The starting design was a 68-residue minibinder with three helices, and it could not be placed with confidence anywhere on its target, a DUF2116 family Zn-ribbon domain-containing protein from Bacteroidota. All structures and outcomes described here were predicted by a model, and none was measured in an experiment.

Target sequence: METKLCLKCKKPLKGRSDKKFCDDLCRNSFNNQAKASSNNYVRNISNALRKNRSILEGFLHDQKTLKVTRENMIDKGFQFKYHTDIFINKNRTSYYFCFEYGYLELDNDMYLIVRRND

Starting binder sequence: SEIIEDLLVAGAQLVFDAPEDTTAEEVKEEFRRMLETMVENGEISEEEKDEAFEKGSDFIEDIMLLKR

Computed backbone of the complex, before any changes:
């Protein structure tokens, strides 16, 4: 005999074979937990992208382009893993973008920061 | 080298300072003249000029596309 468990509290279920939760409290709690976990993942990535964008903007201010060290980017909390777009030219040089602000690796752990028109 | 990197930054700045209707060839020519003046002033070597122009021309083309 197949014993079905509540998806939230894991207690045995009684009643209809299609029942998934003990009551509305368990169902609402489970749905809220699942939604919150999914939203946290997306929110964390979105926050990292916005922070990266803000860091690049903070370096540039009114300047059109600027050279910065990798160490300075790390000190500001820049996370190189997170970017929205990559432009790769025909010579395989990669420009990474966090929205309209971009960076490309130079020699000696230096980066060129640029801004594009969207 | 460090000097080449500084020259590449200067080349990229020429793109951003150029009027909207400026072509990539016009910006590259301005960059070349800047480098030639630096050689005449003893600030860089002919070899550094050649390397900076080759690499800077690629940067200028890329930045022109990204700026558009």
């Amino acid at each position: 005999m197949e014993t079905k468990l509540c998806l939230k509290c894991k207690k045995p279920l009684k009643g209809r074979s299609d029942k998934k939760f003990c009551d509305d409290l368990c169902r609402n709690s489970f749905n809220n937990q699942a939604k919150a976990s999914s939203n946290n993942y997306v929110r964390n990535i979105s926050n990292a992208l916005r922070k990266n964008r803000s860091i690049l903007e903070g370096f540039l201010h009114d300047q059109k382009t600027l050279k910065v060290t990798r160490e300075n980017m790390i000190d500001k909390g820049f996370q190189f893993k997170y970017h929205t777009d990559i432009f790769i030219n025909k010579n395989r040089t990669s420009y990474y973008f966090c929205f309209e602000y971009g960076y490309l690796e130079l020699d000696n752990d230096m980066y060129l920061i640029v801004r594009r028109n969207d | 080298s460090e000097i080449i990197e500084d020259l590449l930054v200067a080349g990229a700045q020429l793109v951003f300072d150029a009027p909207e209707d400026t072509t990539a060839e016009e910006v590259k020519e301005e960059f070349r003249r800047m480098l030639e003046t630096m050689v005449e002033n003893g600030e860089i070597s002919e070899e550094e000029k050649d390397e900076a122009f080759e690499k800077g021309s690629d940067f200028i083309e890329d930045i022109m596309l990204l700026k558009r």

Each round modified the parent, meaning the best design up to that point, and was compared with it. Residues belong to the binder unless marked as the target's.

Round 1 made L66K in helix 3, where the leucine had no assignable contacts because the pose was uncertain. The predicted effect was negative, and the starting design remained the parent. The variant also lacked a reliable pose, so the cost of exchanging a hydrophobic side chain for a charged one could not be traced to an interaction.

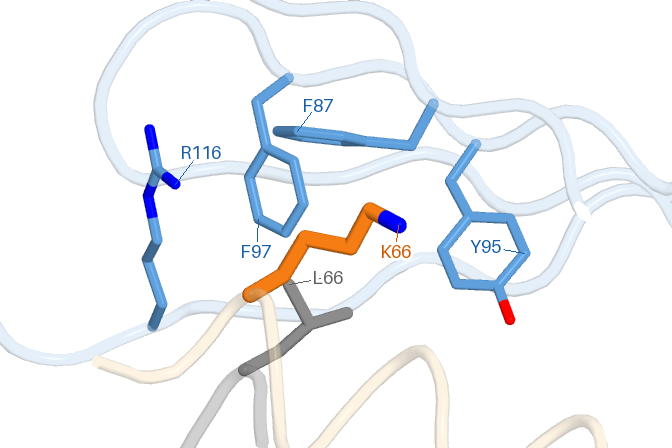
L66K with target F87, Y95, F97 and R116; close-ups show the old side chain in gray, the new one in orange and target residues in blue. The close-ups each come from a single predicted structure, whose polar contacts are dashed; only those that persist from model to model count as bonds in the text.

Round 2 combined E5Q and D6R, replacing adjacent acidic residues of helix 1 that had no established partners. This variant was expected to be a weaker binder and was discarded. Its helix was more positively charged, but its placement stayed uncertain, and neither substitution could be blamed individually.

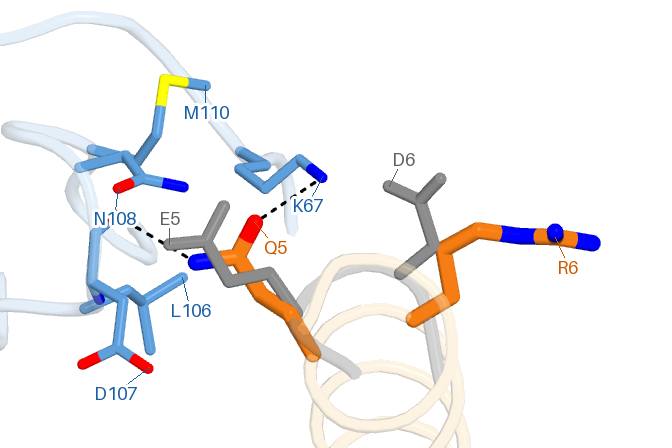
E5Q and D6R with target K67, L106, D107, N108 and M110.

In round 3, V9Y in helix 1 was paired with D62E in helix 3, again at positions without defined contacts. The predicted effect was negative, so neither was kept. No dependable pose emerged to show whether the bulkier ring, the longer acid or both were responsible.

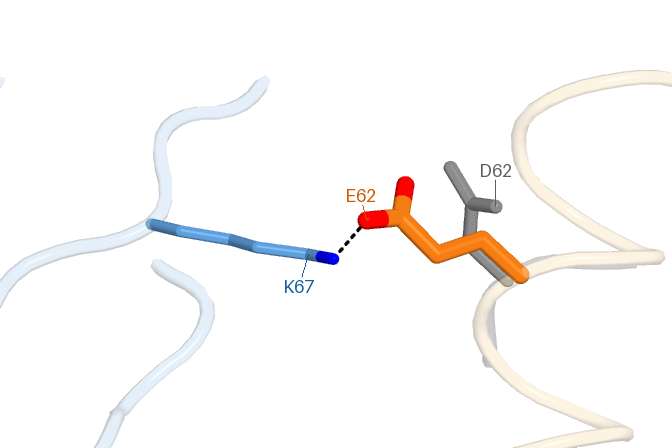
D62E near target K67, with the old binder laid onto the new pose.

Round 4 tested E5N alone, replacing a glutamate with no known partner by a shorter, neutral amide. The predicted effect was positive, and the variant became the parent. The binder now took a defined position, with N5 lying against target L106 and hydrogen bonding to the backbone of target D107. Asparagine probably suited this site because it could bond to the backbone without bringing a negative charge near the target's aspartate. Glutamine had not been tested apart from D6R, so the two amides could not be compared directly.

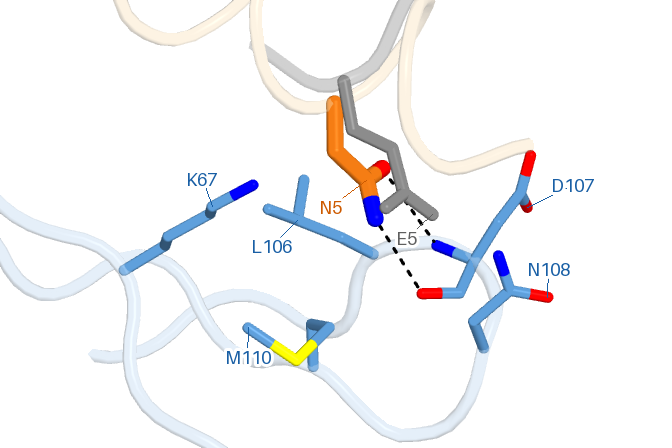
E5N with target K67, L106, D107, N108 and M110.

Round 5 introduced F31Y in helix 2, where the phenylalanine made no consistent contact with the target. The result was expected to be a stronger binder, and Y31 was carried forward with N5. The tyrosine did not engage the target either, but N5 gained packing against target D107, and Q13 formed a hydrogen bond to target T65. A small adjustment of the helical bundle may have reseated helix 1, although no direct contact explained the gain.

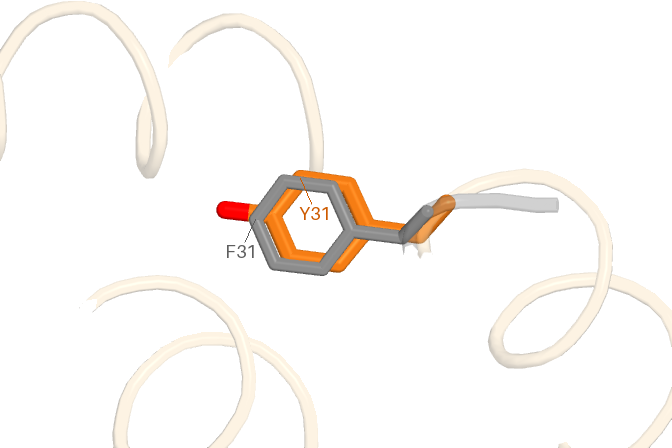
F31Y, with no target residue close enough to be drawn.

Round 6 made E2I and N5H together in helix 1. In the parent, E2 formed a salt bridge with target K67, while N5 rested on target L106 and D107 and bonded to the latter's backbone. The pair had a negative predicted effect and was dropped. I2 only grazed target K67, and H5 reached target M110 and still bonded to target D107, though no longer through its backbone. Helix 3 gained contacts, but V9 lost target K67 and L112, and Q13 lost target T65. The missing salt bridge or the larger ring at position 5 could each have unsettled helix 1.

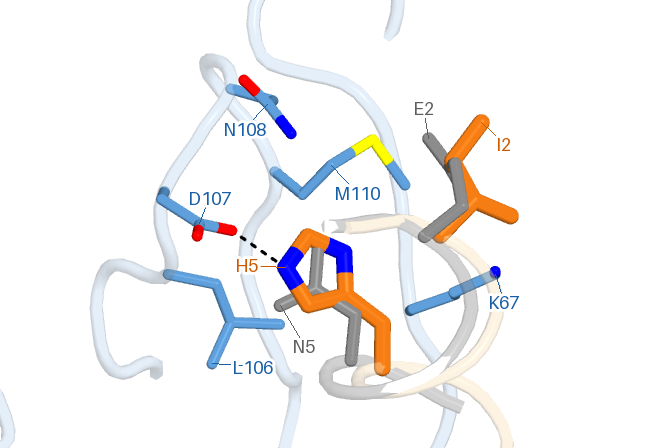
N5H and E2I with target K67, L106, D107, N108 and M110.

Round 7 changed only the glutamate that paired with target K67, through E2K. A weaker binder was predicted, and E2 was retained. The salt bridge disappeared, and K2 made only marginal contact with target N108. Together with round 6, this suggested that the charge pair was useful in this parent, since neither isoleucine nor lysine could supply it.

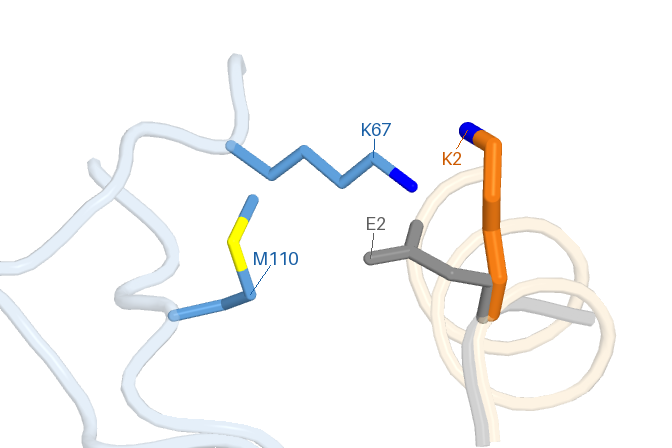
E2K with target K67 and M110.

In round 8, D58M replaced a helix 3 aspartate that hydrogen bonded to target N91. The predicted effect was negative, leaving the parent unchanged. Methionine lay against target N91 without bonding to it, and the bond from Q13 to target T65 was also lost. Nonpolar contact was apparently a poor exchange for a hydrogen bond at this polar loop.

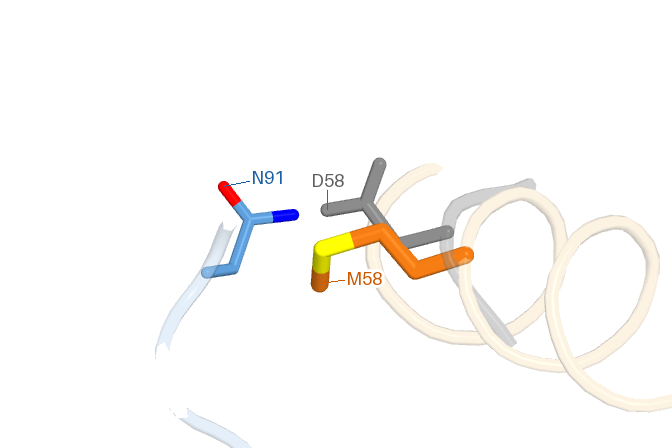
D58M with target N91.

Round 9 combined F59I and L66F in helix 3. F59 had rested on target Y95, L104 and L112, and L66 on target F87, Y95 and F97. The predicted effect was strongly positive, and both substitutions joined N5 and Y31 in the new parent. The smaller I59 touched only target L104. F66 kept the aromatic partners of the leucine, extended to target V114 and R116, and formed a main-chain hydrogen bond with the backbone of target N117. In addition, D58 gained bonds to target N89 and T93, and I63 met target V114, while helix 1 gave up contacts with target T65, D107 and L112. Less bulk at position 59 and more at 66 may have seated helix 3 better on the target's strands, but this round did not separate their contributions.

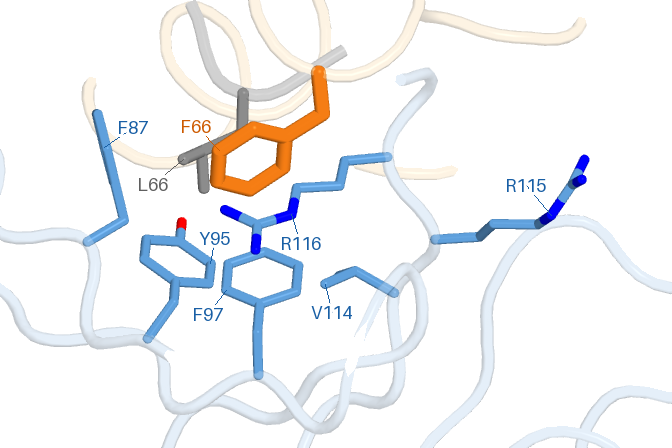
L66F with target F87, Y95, F97, V114, R115 and R116.

Round 10 tested D62L. The aspartate sat against target F87, N89 and Y95 and hydrogen bonded to the asparagine and the tyrosine. The variant was expected to be a much weaker binder and was rejected. Leucine contacted target F87, N89 and T93, but the hydrogen bonds were gone, as were the packing of I63 on target V114 and the backbone bond from F66 to target N117. Despite its aromatic neighbors, this site seemed to need a hydrogen bond acceptor, which may also have held the end of the helix in place.

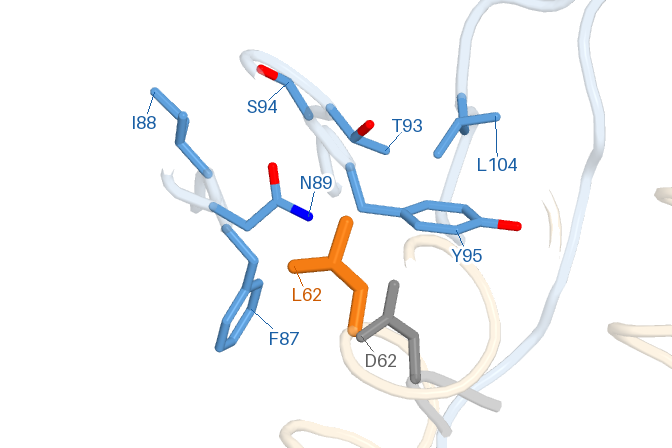
D62L with target F87, N89, T93, Y95 and L104 among the surrounding residues.

Round 11 made R68S at the C terminus, where the arginine only brushed target N117. The predicted effect was neutral, and R68 stayed. Serine made the same faint contact, suggesting that this side chain contributed little to the interface.

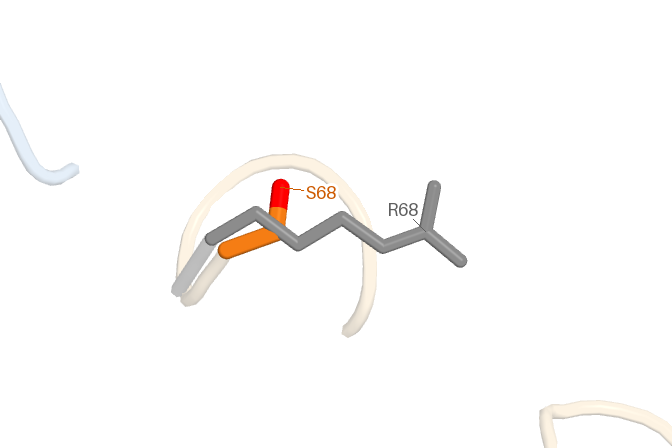
R68S, with no target residue near enough to be shown.

Round 12 paired D62Y with L65F. D62 held its hydrogen bonds to target N89 and Y95, and both it and L65 leaned on target F87. A much weaker binder was predicted, and neither substitution was adopted. Y62 touched target N89 and Y95 but bonded only to the backbone of the former, and F65 had no stable contact. D58 lost target T93, and F66 lost target Y95 and its bond to target N117, although K55 gained a salt bridge with target D107. The result fitted a need for aspartate at position 62, but L65F may have shared the blame.

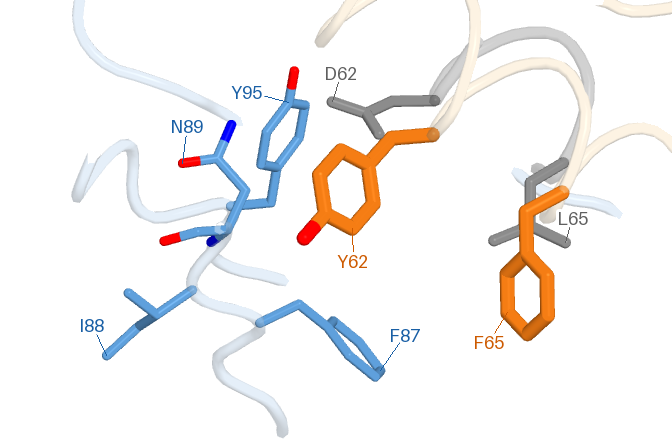
D62Y and L65F with target F87, I88, N89 and Y95.

In round 13, D58E lengthened the acid that now bonded to target N89, N91 and T93. Predicted binding was essentially unchanged, so the parent kept D58. Glutamate preserved the bonds to target N89 and T93 and still touched target N91. Set beside D58M, this implied that hydrogen bonding mattered more here than exact side-chain length.

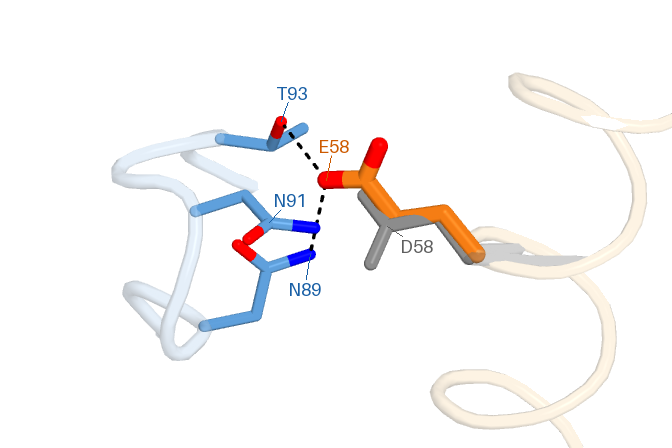
D58E with target N89, N91 and T93.

Round 14 made F66Y, adding a hydroxyl to the ring that lay among target F87, Y95, F97, V114 and R116. The predicted effect was strongly negative, and F66 was retained. Tyrosine touched the same residues, but the backbone bond to target N117 was lost. So were the contacts of S1 with target D107, D58 with target T93 and I63 with target V114, while A12 and K55 gained contacts elsewhere. The largely hydrophobic site probably could not accommodate the hydroxyl without shifting the binder.

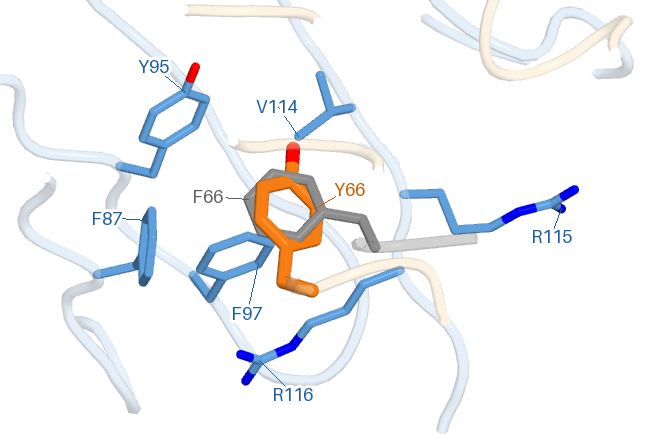
F66Y with target F87, Y95, F97, V114, R115 and R116.

Round 15 combined E2N and F16M at opposite ends of helix 1. In this parent E2 no longer paired with target K67 and merely skimmed target N108, while F16 lay on target K64 and T65. The variant was expected to bind about as well as the parent and was not carried forward. N2 lightly touched target D107 and N108, and M16 scarcely reached target L66. A12 and I59 gained contact with target L112, and target D107 lost both its bond to S1 and its unfavorable proximity to E51. These changes may have been minor or may have cancelled out.

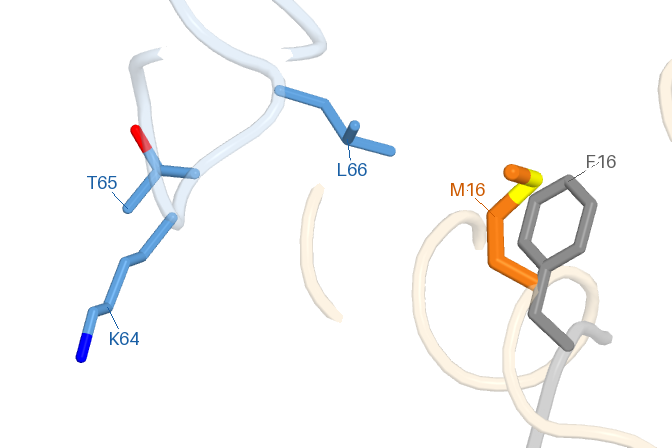
F16M with target K64, T65 and L66.

Round 16 joined E61Q with the reversion F66L. E61 had no persistent target contact, whereas F66 filled the aromatic site and reached target V114 and R116. The predicted effect was negative, and the parent stood. Q61 remained off the interface. L66 kept most of the phenylalanine's contacts, including the backbone bond, but neither it nor I63 reached target V114, and a new salt bridge from K55 to target D107 did not compensate. Less complete filling of the site was the likelier cause, although an effect of E61Q could not be excluded.

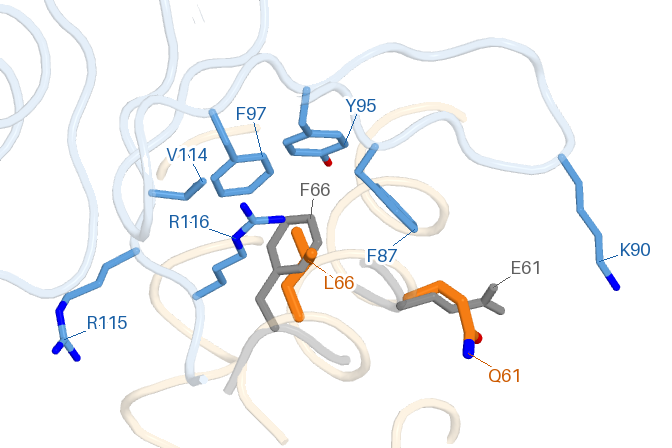
F66L and E61Q with target F87, K90, Y95, F97, V114, R115 and R116.

Round 17 reversed the charge at position 2 with E2R, where the glutamate made only glancing contact with target N108. The predicted effect was negligible, and E2 was kept. Arginine touched the same residue just as lightly, and I59 gained contact with target L112. The contrast with E2K in round 7 suggested that the charge here mattered only while the pose allowed a salt bridge to target K67.

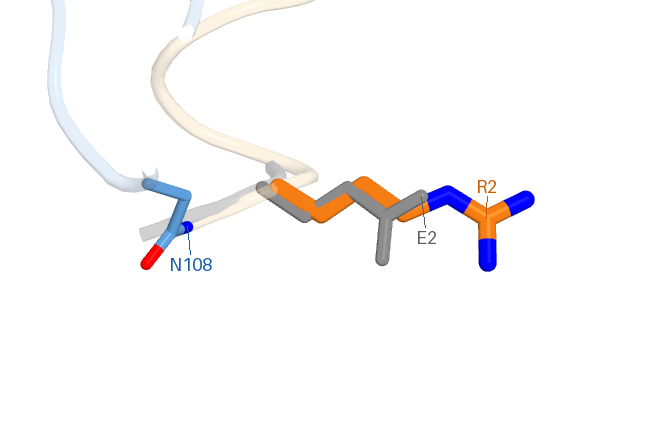
E2R with target N108.

In round 18, I63T put a smaller, polar side chain in place of the isoleucine that rested on target V114. The variant was expected to be neither a stronger nor a weaker binder and did not replace the parent. T63 made no lasting target contact, and D62 lost its packing against target F87, while I59 reached target L112. The contact made by I63 therefore appeared dispensable, or was offset by repacking nearby.

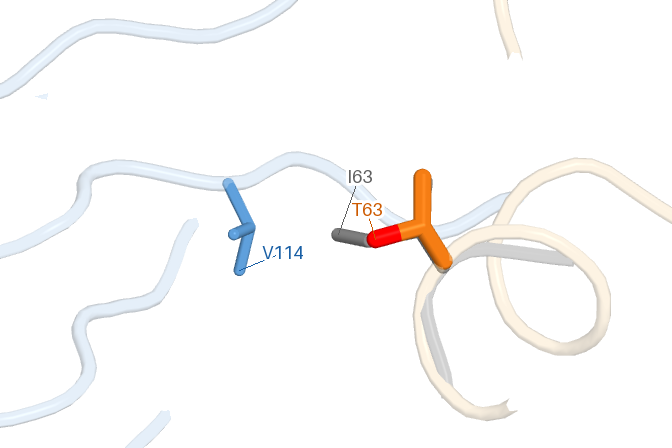
I63T with target V114.

The best design overall came from round 9 and carried E5N, F31Y, F59I and L66F. It had a confidently predicted interface and was expected to be a much stronger binder than the starting design.

Final binder sequence: SEIINDLLVAGAQLVFDAPEDTTAEEVKEEYRRMLETMVENGEISEEEKDEAFEKGSDIIEDIMLFKR

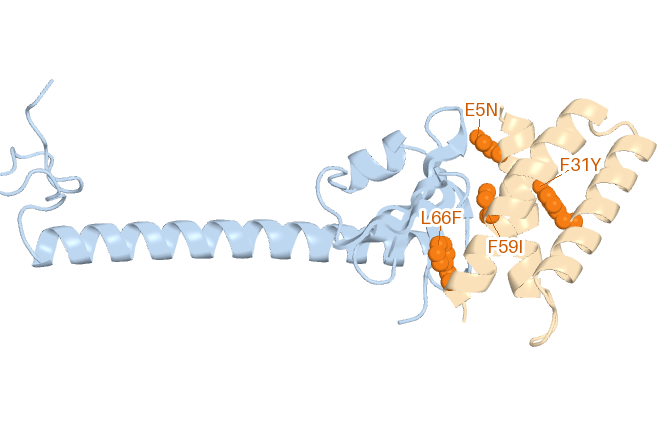
The whole final complex, with the target in pale blue, the binder in pale orange and the side chains that differ from the start as orange spheres.

Overall, the predictions favored a binder that laid helix 3 across the target's strands, with a hydrophobic anchor next to a polar network. At position 66 they favored phenylalanine, set among target F87, Y95, F97 and V114; it arrived together with the smaller isoleucine at 59, which was never tested alone. They favored aspartate at 62, bonded to target N89 and Y95, and either aspartate or glutamate at 58, facing target N89, N91 and T93. On helix 1, the preferred residue at position 5 was a short, neutral amide bonded to the backbone of target D107, with D6 forming a salt bridge to target K67 nearby. Tyrosine was favored at 31, apparently for an indirect reason.

The predictions argued against tyrosine or lysine at 66, and less clearly against leucine there. They also disfavored nonpolar replacements for the acids at 58 and 62, and bulky rings introduced together at 62 and 65. In the final pose, positions 2, 16, 63 and 68 tolerated the substitutions tried and appeared to offer the most freedom.